# Mutating a nanobody against Candida glabrata diphthamide biosynthesis protein 4

The target is the DPH-type MB domain of diphthamide biosynthesis protein 4 from Candida glabrata.

Target sequence: GLDEFNLDEFEFNEEKLEYVMTCPRCQSGGGFVLSEDMLEECIEDGLTESEEQGYQVLTQCTACSLWLKVNFF

Starting nanobody, numbered sequentially rather than by an antibody scheme: QWQLVESGGGLVQAGGSLRLSCTASGFSIIDDDLAWYRQTAGNEREWVAFIDTYGGTDYAKSVKGRFTISRDNAKNTVYLQMNSLKPEDTAVYYCATYHKSETFPIIMIYWGQGTPVTVSS

Predicted starting complex, target first:
């Protein structure tokens, strides 16, 4: 399985409106970036509307291509 | 609105078979990897089977040789053929799609609502 994180484990950049996390494999600062627009796509197209499941997205480190699973509500 | 709808669950005797279906509407599965998961009360969802866009498959150890995942892209449907069922296979079964965004470099995971399977001894 993929490494799994909750969105609240990311740091939020208020100027860019982005959630950012340092890649745990290659240590690239900002290796994972999830913008509010990306998260909005998941919500607008989402098949899971129950509070129990929330939303999940896979995202990839821009430097080393490691995949993570990110959960949010 | 996008939907994934599972069907084919029910009550079956140990040793029996069921075929689960999951049909997508509002989007195409042709470029998606697909999976089945299952869940019992109080536990995390357990991965069961996976099929990629090219038809390559993989299975959890507990179901290998008994379950077969397949896809019919023309019907926008993924299947789980479940043979030699055991009481331990009792769970709610969920299909999942790993859907690539057309706009962003992300993959969205979408879930169906689940179909219950009960295997009696």
């Amino acid at each position: 399985g993929l490494d799994e994180f909750n969105l609240d484990e990311f740091e939020f950049n208020e100027e860019k409106l982005e959630y950012v996390m340092t890649c745990p494999r290659c240590q690239s600062g900002g290796g994972f970036v999830l913008s509010e627009d990306m998260l909005e796509e998941c919500i607008e197209d989402g098949l899971t509307e129950s509070e129990e499941q929330g939303y999940q997205v896979l995202t990839q480190c821009t430097a080393c291509s490691l995949w993570l699973k990110v959960n949010f509500f | 609105q996008w939907q994934l709808v599972e069907s084919g669950g029910g009550l079956v005797q140990a040793g029996g078979s069921l075929r689960l279906s999951c049909t997508a509407s509002g989007f195409s599965i042709i470029d998606d990897d697909l999976a089945w998961y299952r869940q019992t009360a109080g536990n995390e969802r357990e991965w069961v089977a996976f099929i990629d866009t090219y038809g390559g498959t993989d299975y959890a150890k507990s179901v290998k040789g008994r379950f077969t995942i397949s896809r019919d892209n023309a019907k926008n449907t993924v299947y789980l053929q479940m043979n030699s069922l055991k009481p331990e296979d009792t769970a709610v079964y969920y299909c999942a799609t790993y859907h690539k965004s057309e706009t962003f470099p992300i993959i969205m995971i979408y879930w169906g609502q689940g179909t219950p399977v009960t295997v009696s001894s």

Every structure and outcome here is computed rather than measured, with each effect judged by comparing predicted interfaces.

1. F104V is strongly disfavored by the calculation. In the starting nanobody, Phe104 of the CDR3 loop lies against Asp37, Met38 and Glu41 on a target helix. With valine there, the model cannot place the binder reliably. A short, branched side chain probably cannot cover the surface that the ring does. The starting nanobody remains the parent sequence, the best design so far and the basis for comparison.

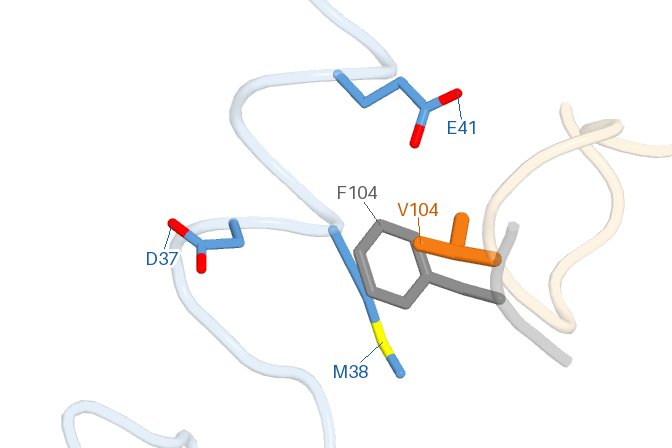
F104V beside target Asp37, Met38 and Glu41, with the old side chain in gray, the new one in orange and target residues in blue. Each close-up shows one of several predicted models, with close polar atoms joined by dashes; a bond that most other predictions lack is treated as absent in the text.

2. F104K+I107F+I109F is expected to reduce affinity sharply. In the parent sequence, CDR3 residues Ile107 and Ile109 form backbone hydrogen bonds with Leu58 and Gln56 of a target strand. Ile107 also contacts target Leu58 and Trp67, while Ile109 meets Gln56, Leu58 and Lys69. Enlarging both while replacing the Phe104 ring leaves no dependable model of the complex, and the blame cannot be assigned to one mutation.

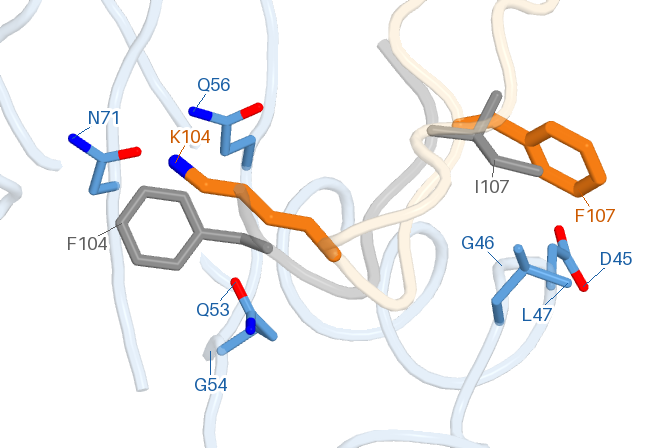
I107F and F104K, with the old binder laid onto the new pose, near target residues including Asp45, Leu47, Gln53 and Gln56.

3. G55L makes no appreciable difference to the calculation. This CDR2 position has no lasting contact with the target as either glycine or leucine, which may be why the added bulk is tolerated. Elsewhere, the binder's Trp111 picks up a contact with target Glu49, to no evident benefit. The mutation is not kept.

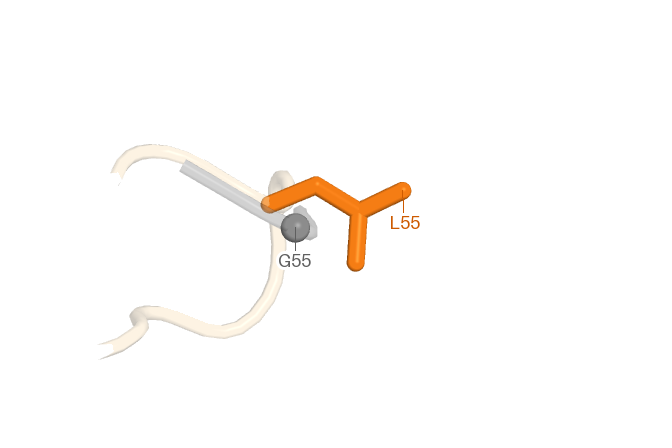
G55L, with no target residue close enough to be drawn.

4. F104K on its own is disfavored by the calculation. Lysine might seem a natural partner for the target's acidic Asp37 and Glu41, but the complex is no longer predicted with confidence. The likely lesson is that a flexible, charged chain is a poor substitute for a flat ring lying across those residues and Met38.

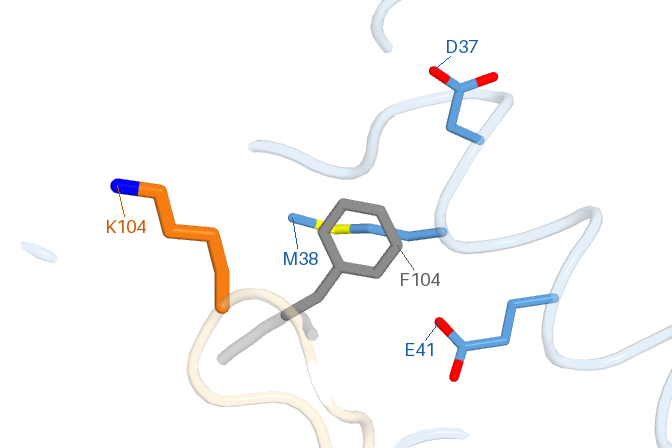
F104K with target Asp37, Met38 and Glu41.

5. E102R is expected to enhance affinity greatly. This CDR3 residue only grazes target Glu41, both before and after the mutation, so direct contacts do not explain the gain. One plausible reason is electrostatic: a negative charge becomes positive near a helix carrying Asp37, Glu41 and Asp45. The surroundings also adjust, with binder Tyr110 gaining a hydrogen bond to the backbone of target Cys42 and binder Trp2 trading target Asp45 for Glu44. This design becomes the parent sequence.

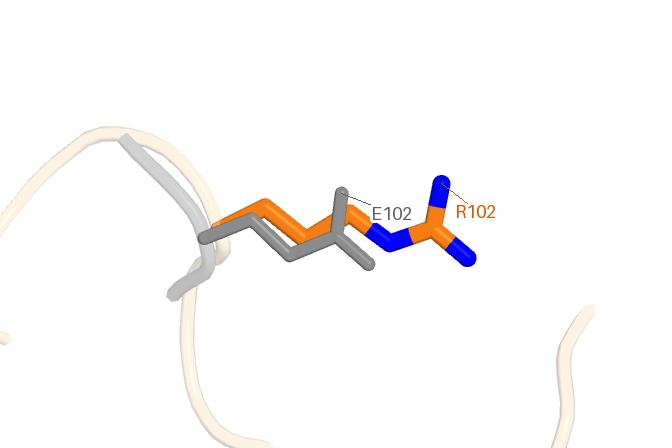
E102R, with no target residue near enough to appear.

6. With P105F, predicted affinity stays about level. Pro105 in CDR3 only brushes target Met38 and Leu58, and phenylalanine finds no steady partner at all. A larger hydrophobic group presumably adds little when it has no surface to settle against. The parent sequence is unchanged.

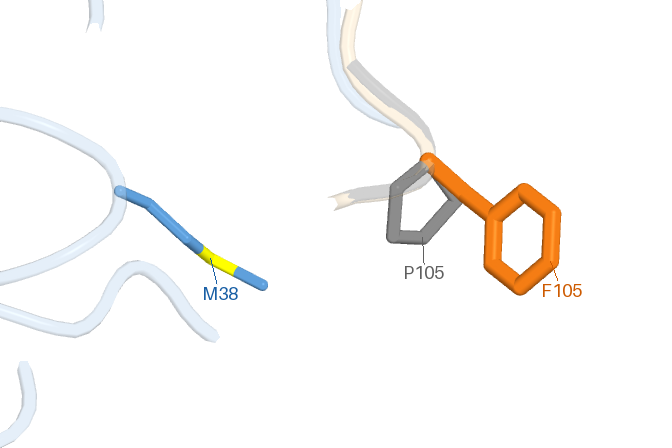
P105F next to target Met38.

7. The calculation is indifferent to S101Y+F104Y+P105D. In CDR3, Ser101 had a hydrogen bond to target Glu41, whereas Tyr101 bonds to Asp45 and rests against Cys42. Tyr104 loses the contact with target Asp37 but stays on Met38 and Glu41, adding a hydrogen bond to the latter. Asp105 makes no persistent contact. The polar interactions are rearranged without a net gain, and none of these mutations is carried forward.

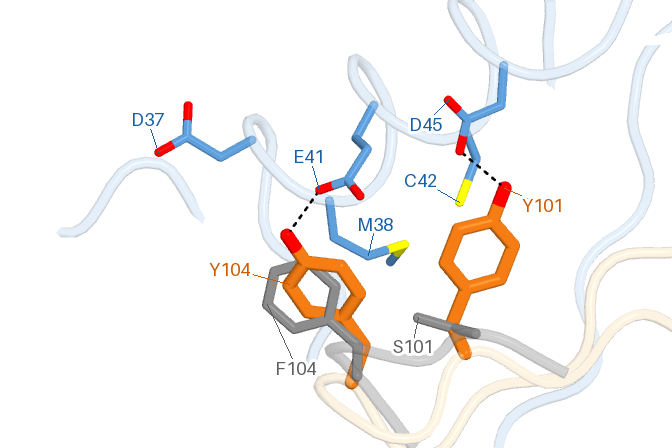
F104Y and S101Y with target Asp37, Met38, Glu41, Cys42 and Asp45.

8. P105N is slightly favored by the calculation. Where proline hardly reached the target, the asparagine forms a hydrogen bond with target Gln60. Both residues have amide groups that can donate and accept hydrogen bonds, so the pairing may account for the small gain. Nearby, target Glu41 now lies against the binder's Met108 instead of Phe104. Asn105 joins Arg102 in the parent sequence.

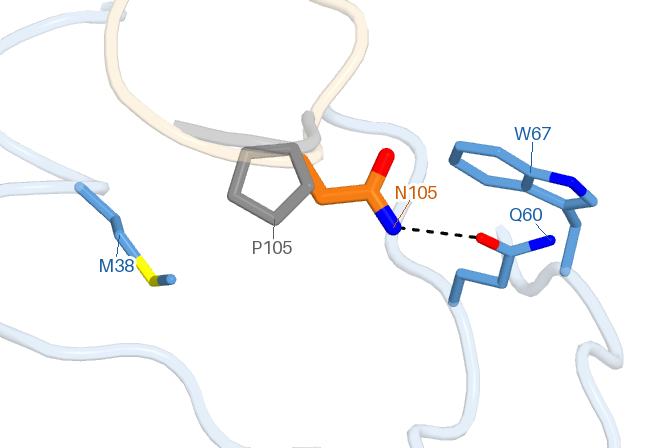
P105N with target Met38, Gln60 and Trp67.

9. M108K is expected to reduce affinity substantially. Met108 in CDR3 sits against target Glu41 and Cys42. Lysine keeps both contacts and adds salt bridges to Glu41 and Asp45, which looks attractive on paper. However, the binder's Trp2 loses its backbone-to-backbone hydrogen bond with target Asp45. The cost of pulling a charge out of water into a site suited to methionine may also outweigh the new ion pairs. Methionine stays.

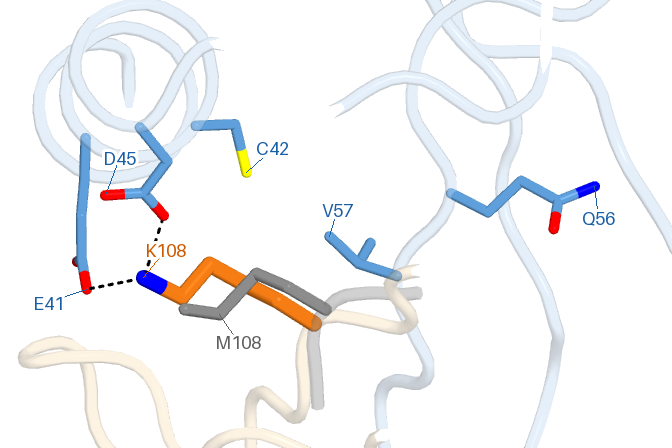
M108K among target Glu41, Cys42, Asp45, Gln56 and Val57.

10. F104Y is neither favored nor disfavored. Tyrosine covers target Asp37 and Met38 just as phenylalanine does in the parent sequence, and the binder's Gln113 gains a hydrogen bond to target Thr48. Set beside valine and lysine, this suggests that the aromatic ring is what matters at position 104, with the hydroxyl merely tolerated. The parent sequence keeps phenylalanine.

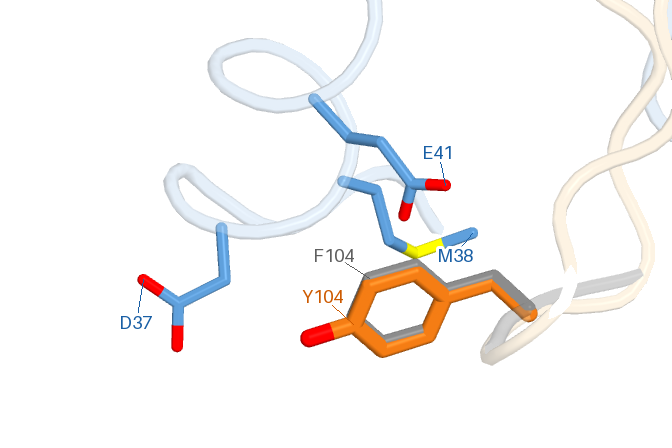
F104Y beside target Asp37, Met38 and Glu41.

11. S28T+T103R+N105P leaves the expected affinity about where it was. Position 28 in CDR1 has no regular contact with the target in either form. In CDR3, Arg103 lies against target Glu41, which threonine only skimmed, while the return to proline removes the hydrogen bond to target Gln60. A small gain and a small loss could be cancelling, but this design cannot separate them. It is not adopted.

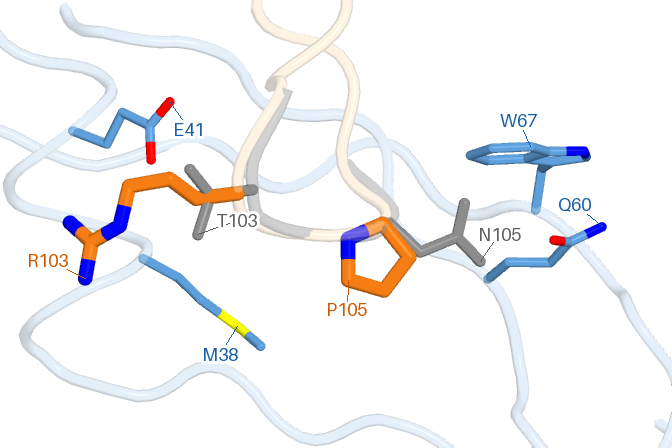
N105P and T103R with target Met38, Glu41, Gln60 and Trp67.

12. The calculation heavily disfavors F104S. The ring that covered target Asp37 and Met38 gives way to a small polar group, and no trustworthy binding arrangement emerges. Serine joins valine and lysine in pointing to a need for a broad aromatic face against this helix.

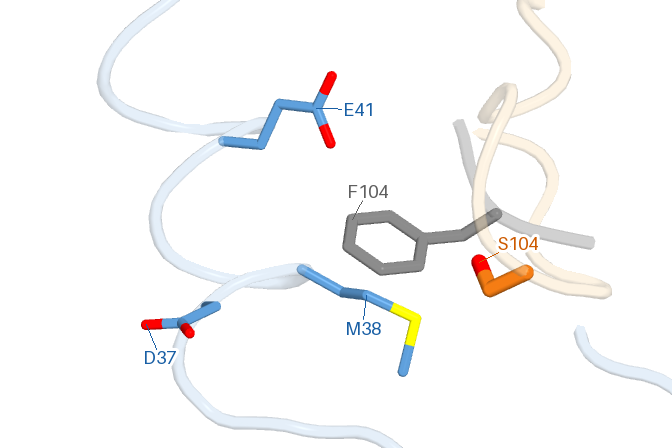
F104S with target Asp37, Met38 and Glu41.

13. S101H+T103Y+M108R is expected to reduce affinity by a wide margin. These mutations replace the serine that hydrogen-bonds to target Glu41, the threonine at its edge and the methionine against Glu41 and Cys42. The resulting complex is too uncertain for new contacts to be read. Arg108 is a reasonable suspect given the result with lysine, although the bulkier residues at 101 and 103 could also contribute.

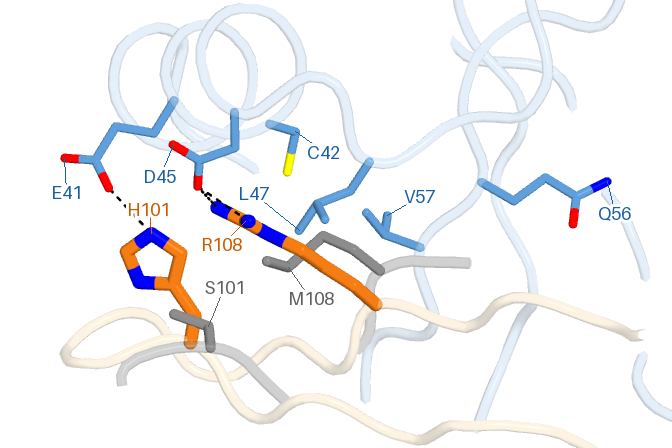
M108R and S101H with target Glu41, Cys42, Asp45, Leu47, Gln56 and Val57.

14. M108F is strongly disfavored by the calculation. Phenylalanine retains the contacts with target Glu41 and Cys42 and also reaches Val57. As with lysine, the binder's N-terminus rearranges: Trp2 leaves target Glu44, and its backbone-to-backbone bond with Asp45 is replaced by a different hydrogen bond to that backbone. Since an uncharged ring also fares poorly, charge cannot be the whole story at position 108. Methionine's slim, flexible, nonpolar chain may simply fit better.

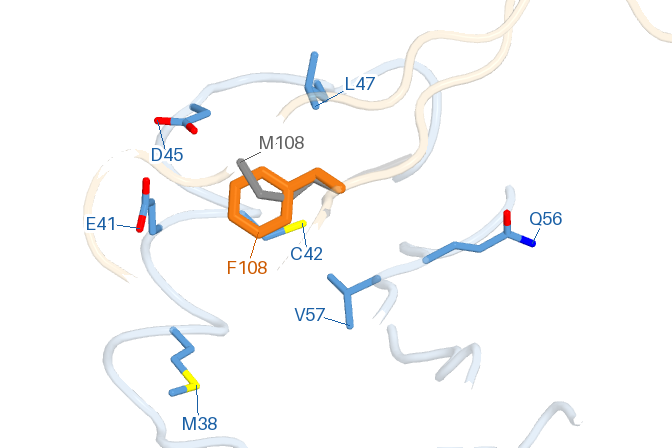
M108F among target residues including Glu41, Cys42, Asp45, Leu47 and Val57.

15. D31T has essentially no effect on predicted affinity. Neither aspartate nor threonine at this CDR1 position engages the target steadily. New contacts elsewhere, from binder Arg45 to target Glu49 and binder Gln113 to target Thr48, bring no advantage. Removing a negative charge away from the interface seems to do little, and the parent sequence stands.

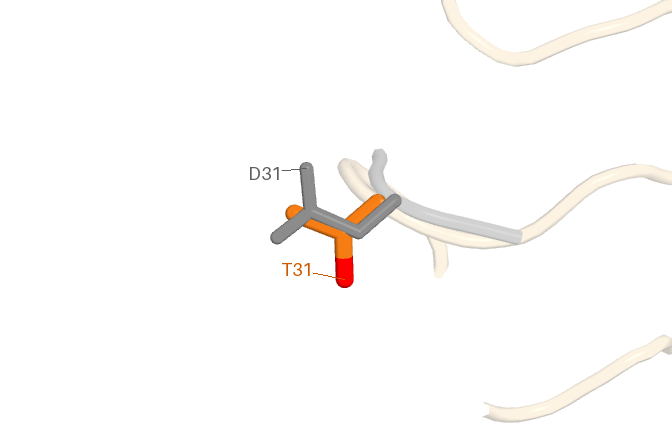
D31T, with no target residue within drawing range.

16. D31T+Y98F+N105P comes out about even with the parent sequence. Position 31 again stays off the target, and CDR3 residue 98 makes only glancing contact with target Leu58, with or without its hydroxyl. Pro105 gives up the hydrogen bond to target Gln60, while Phe104 regains its contact with target Glu41. The result is consistent with the Gln60 bond being a minor contribution. These mutations are set aside.

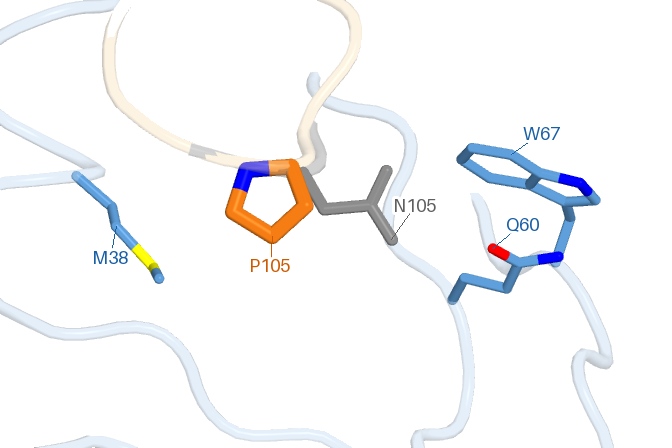
N105P near target Met38, Gln60 and Trp67.

17. N105I is expected to reduce affinity markedly. The asparagine that bonded to target Gln60 is gone, and the model no longer settles on a credible complex. Losing that bond is unlikely to be the full reason, because proline and phenylalanine manage without it. Isoleucine branches close to the backbone and may disturb the shape of the loop, but the contacts cannot confirm this.

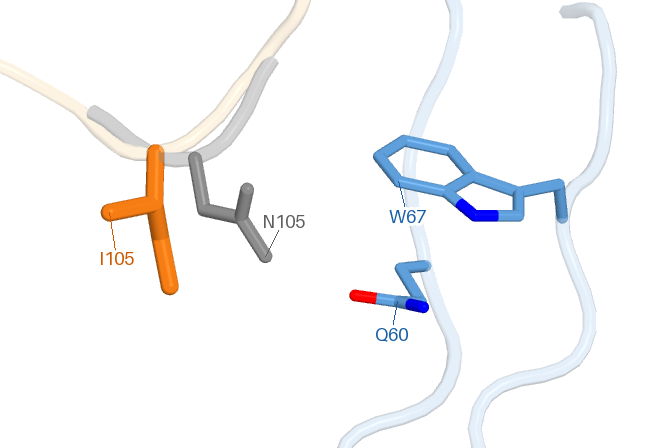
N105I with target Gln60 and Trp67.

18. I107Y+I109L+Y110N is favored by the calculation. Tyr107 preserves the backbone hydrogen bond to target Leu58 and offers a broader side chain to Leu58 and Trp67. Leu109 preserves the backbone bond to target Gln56, with its side chain now meeting Gln56 and Lys69 rather than Gln56 and Leu58. Tyr110 had engaged target Cys42 and Leu47, whereas the smaller Asn110 hydrogen-bonds to both the backbone and side chain of Thr48 in a target loop. The binder shifts its position, and its Trp2 now lies along target Asp45, Gly46 and Leu47. The polar match with Thr48 may help, but no single mutation can be credited. All three are kept.

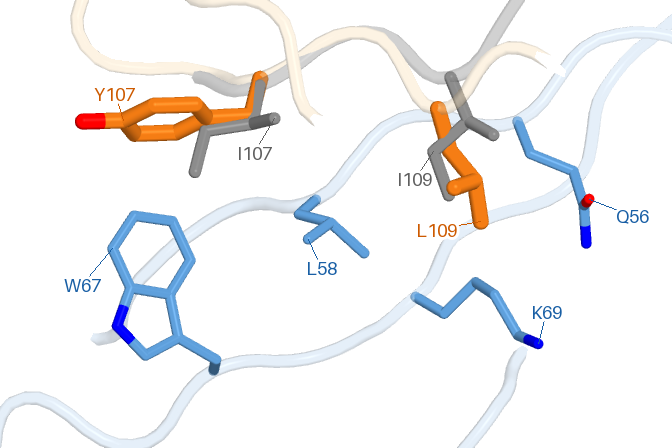
I109L and I107Y with target Gln56, Leu58, Trp67 and Lys69.

Design 18 is the best overall. It carries E102R+P105N+I107Y+I109L+Y110N, has a confidently predicted interface and is strongly favored over the starting nanobody.

Final sequence: QWQLVESGGGLVQAGGSLRLSCTASGFSIIDDDLAWYRQTAGNEREWVAFIDTYGGTDYAKSVKGRFTISRDNAKNTVYLQMNSLKPEDTAVYYCATYHKSRTFNIYMLNWGQGTPVTVSS

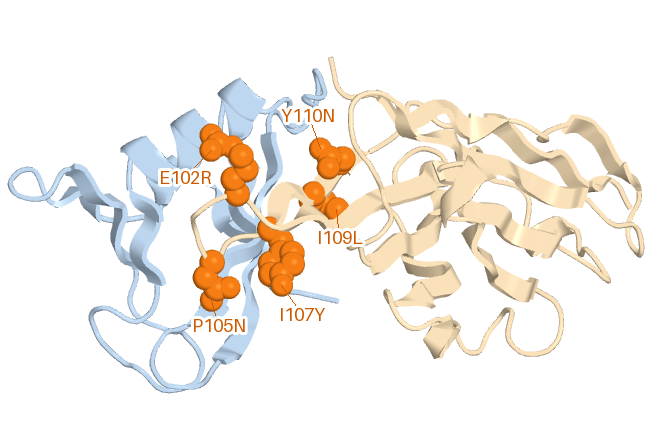
The whole final complex, with the target in pale blue, the binder in pale orange and the side chains that differ from the start as orange spheres.

The predictions favor a binder whose CDR3 spans the target's acidic helix and the neighboring strand. On the helix side, they prefer arginine to glutamate at binder position 102. In the final complex, Arg102 forms salt bridges with target Glu41 and Asp45 that were absent when it was introduced, and Thr103 also hydrogen-bonds to Glu41. Position 104 calls for an aromatic ring, phenylalanine or tyrosine, over target Asp37 and Met38. The binder's Ile106 and Met108 supply nonpolar contact around target Cys42, with methionine the best of the residues tried at 108.

Along the strand, the favored design pairs the backbone of binder positions 107 and 109 with target Leu58 and Gln56. Tyr107, Leu109 and Asn110 are favored as a set, combining packing on the strands with hydrogen bonds to target Thr48. Framework residues Trp2 and Trp111 add further contacts, though neither was varied. Asparagine at 105 is only a mild preference, and its bond to target Gln60 is not among the final contacts.

The calculations argue against valine, serine or lysine at binder position 104, isoleucine at 105, and lysine or phenylalanine at 108, even where such a change adds salt bridges or extra contact. They give no reward to the mutations tried in CDR1 and CDR2, at positions that make no steady contact with this target.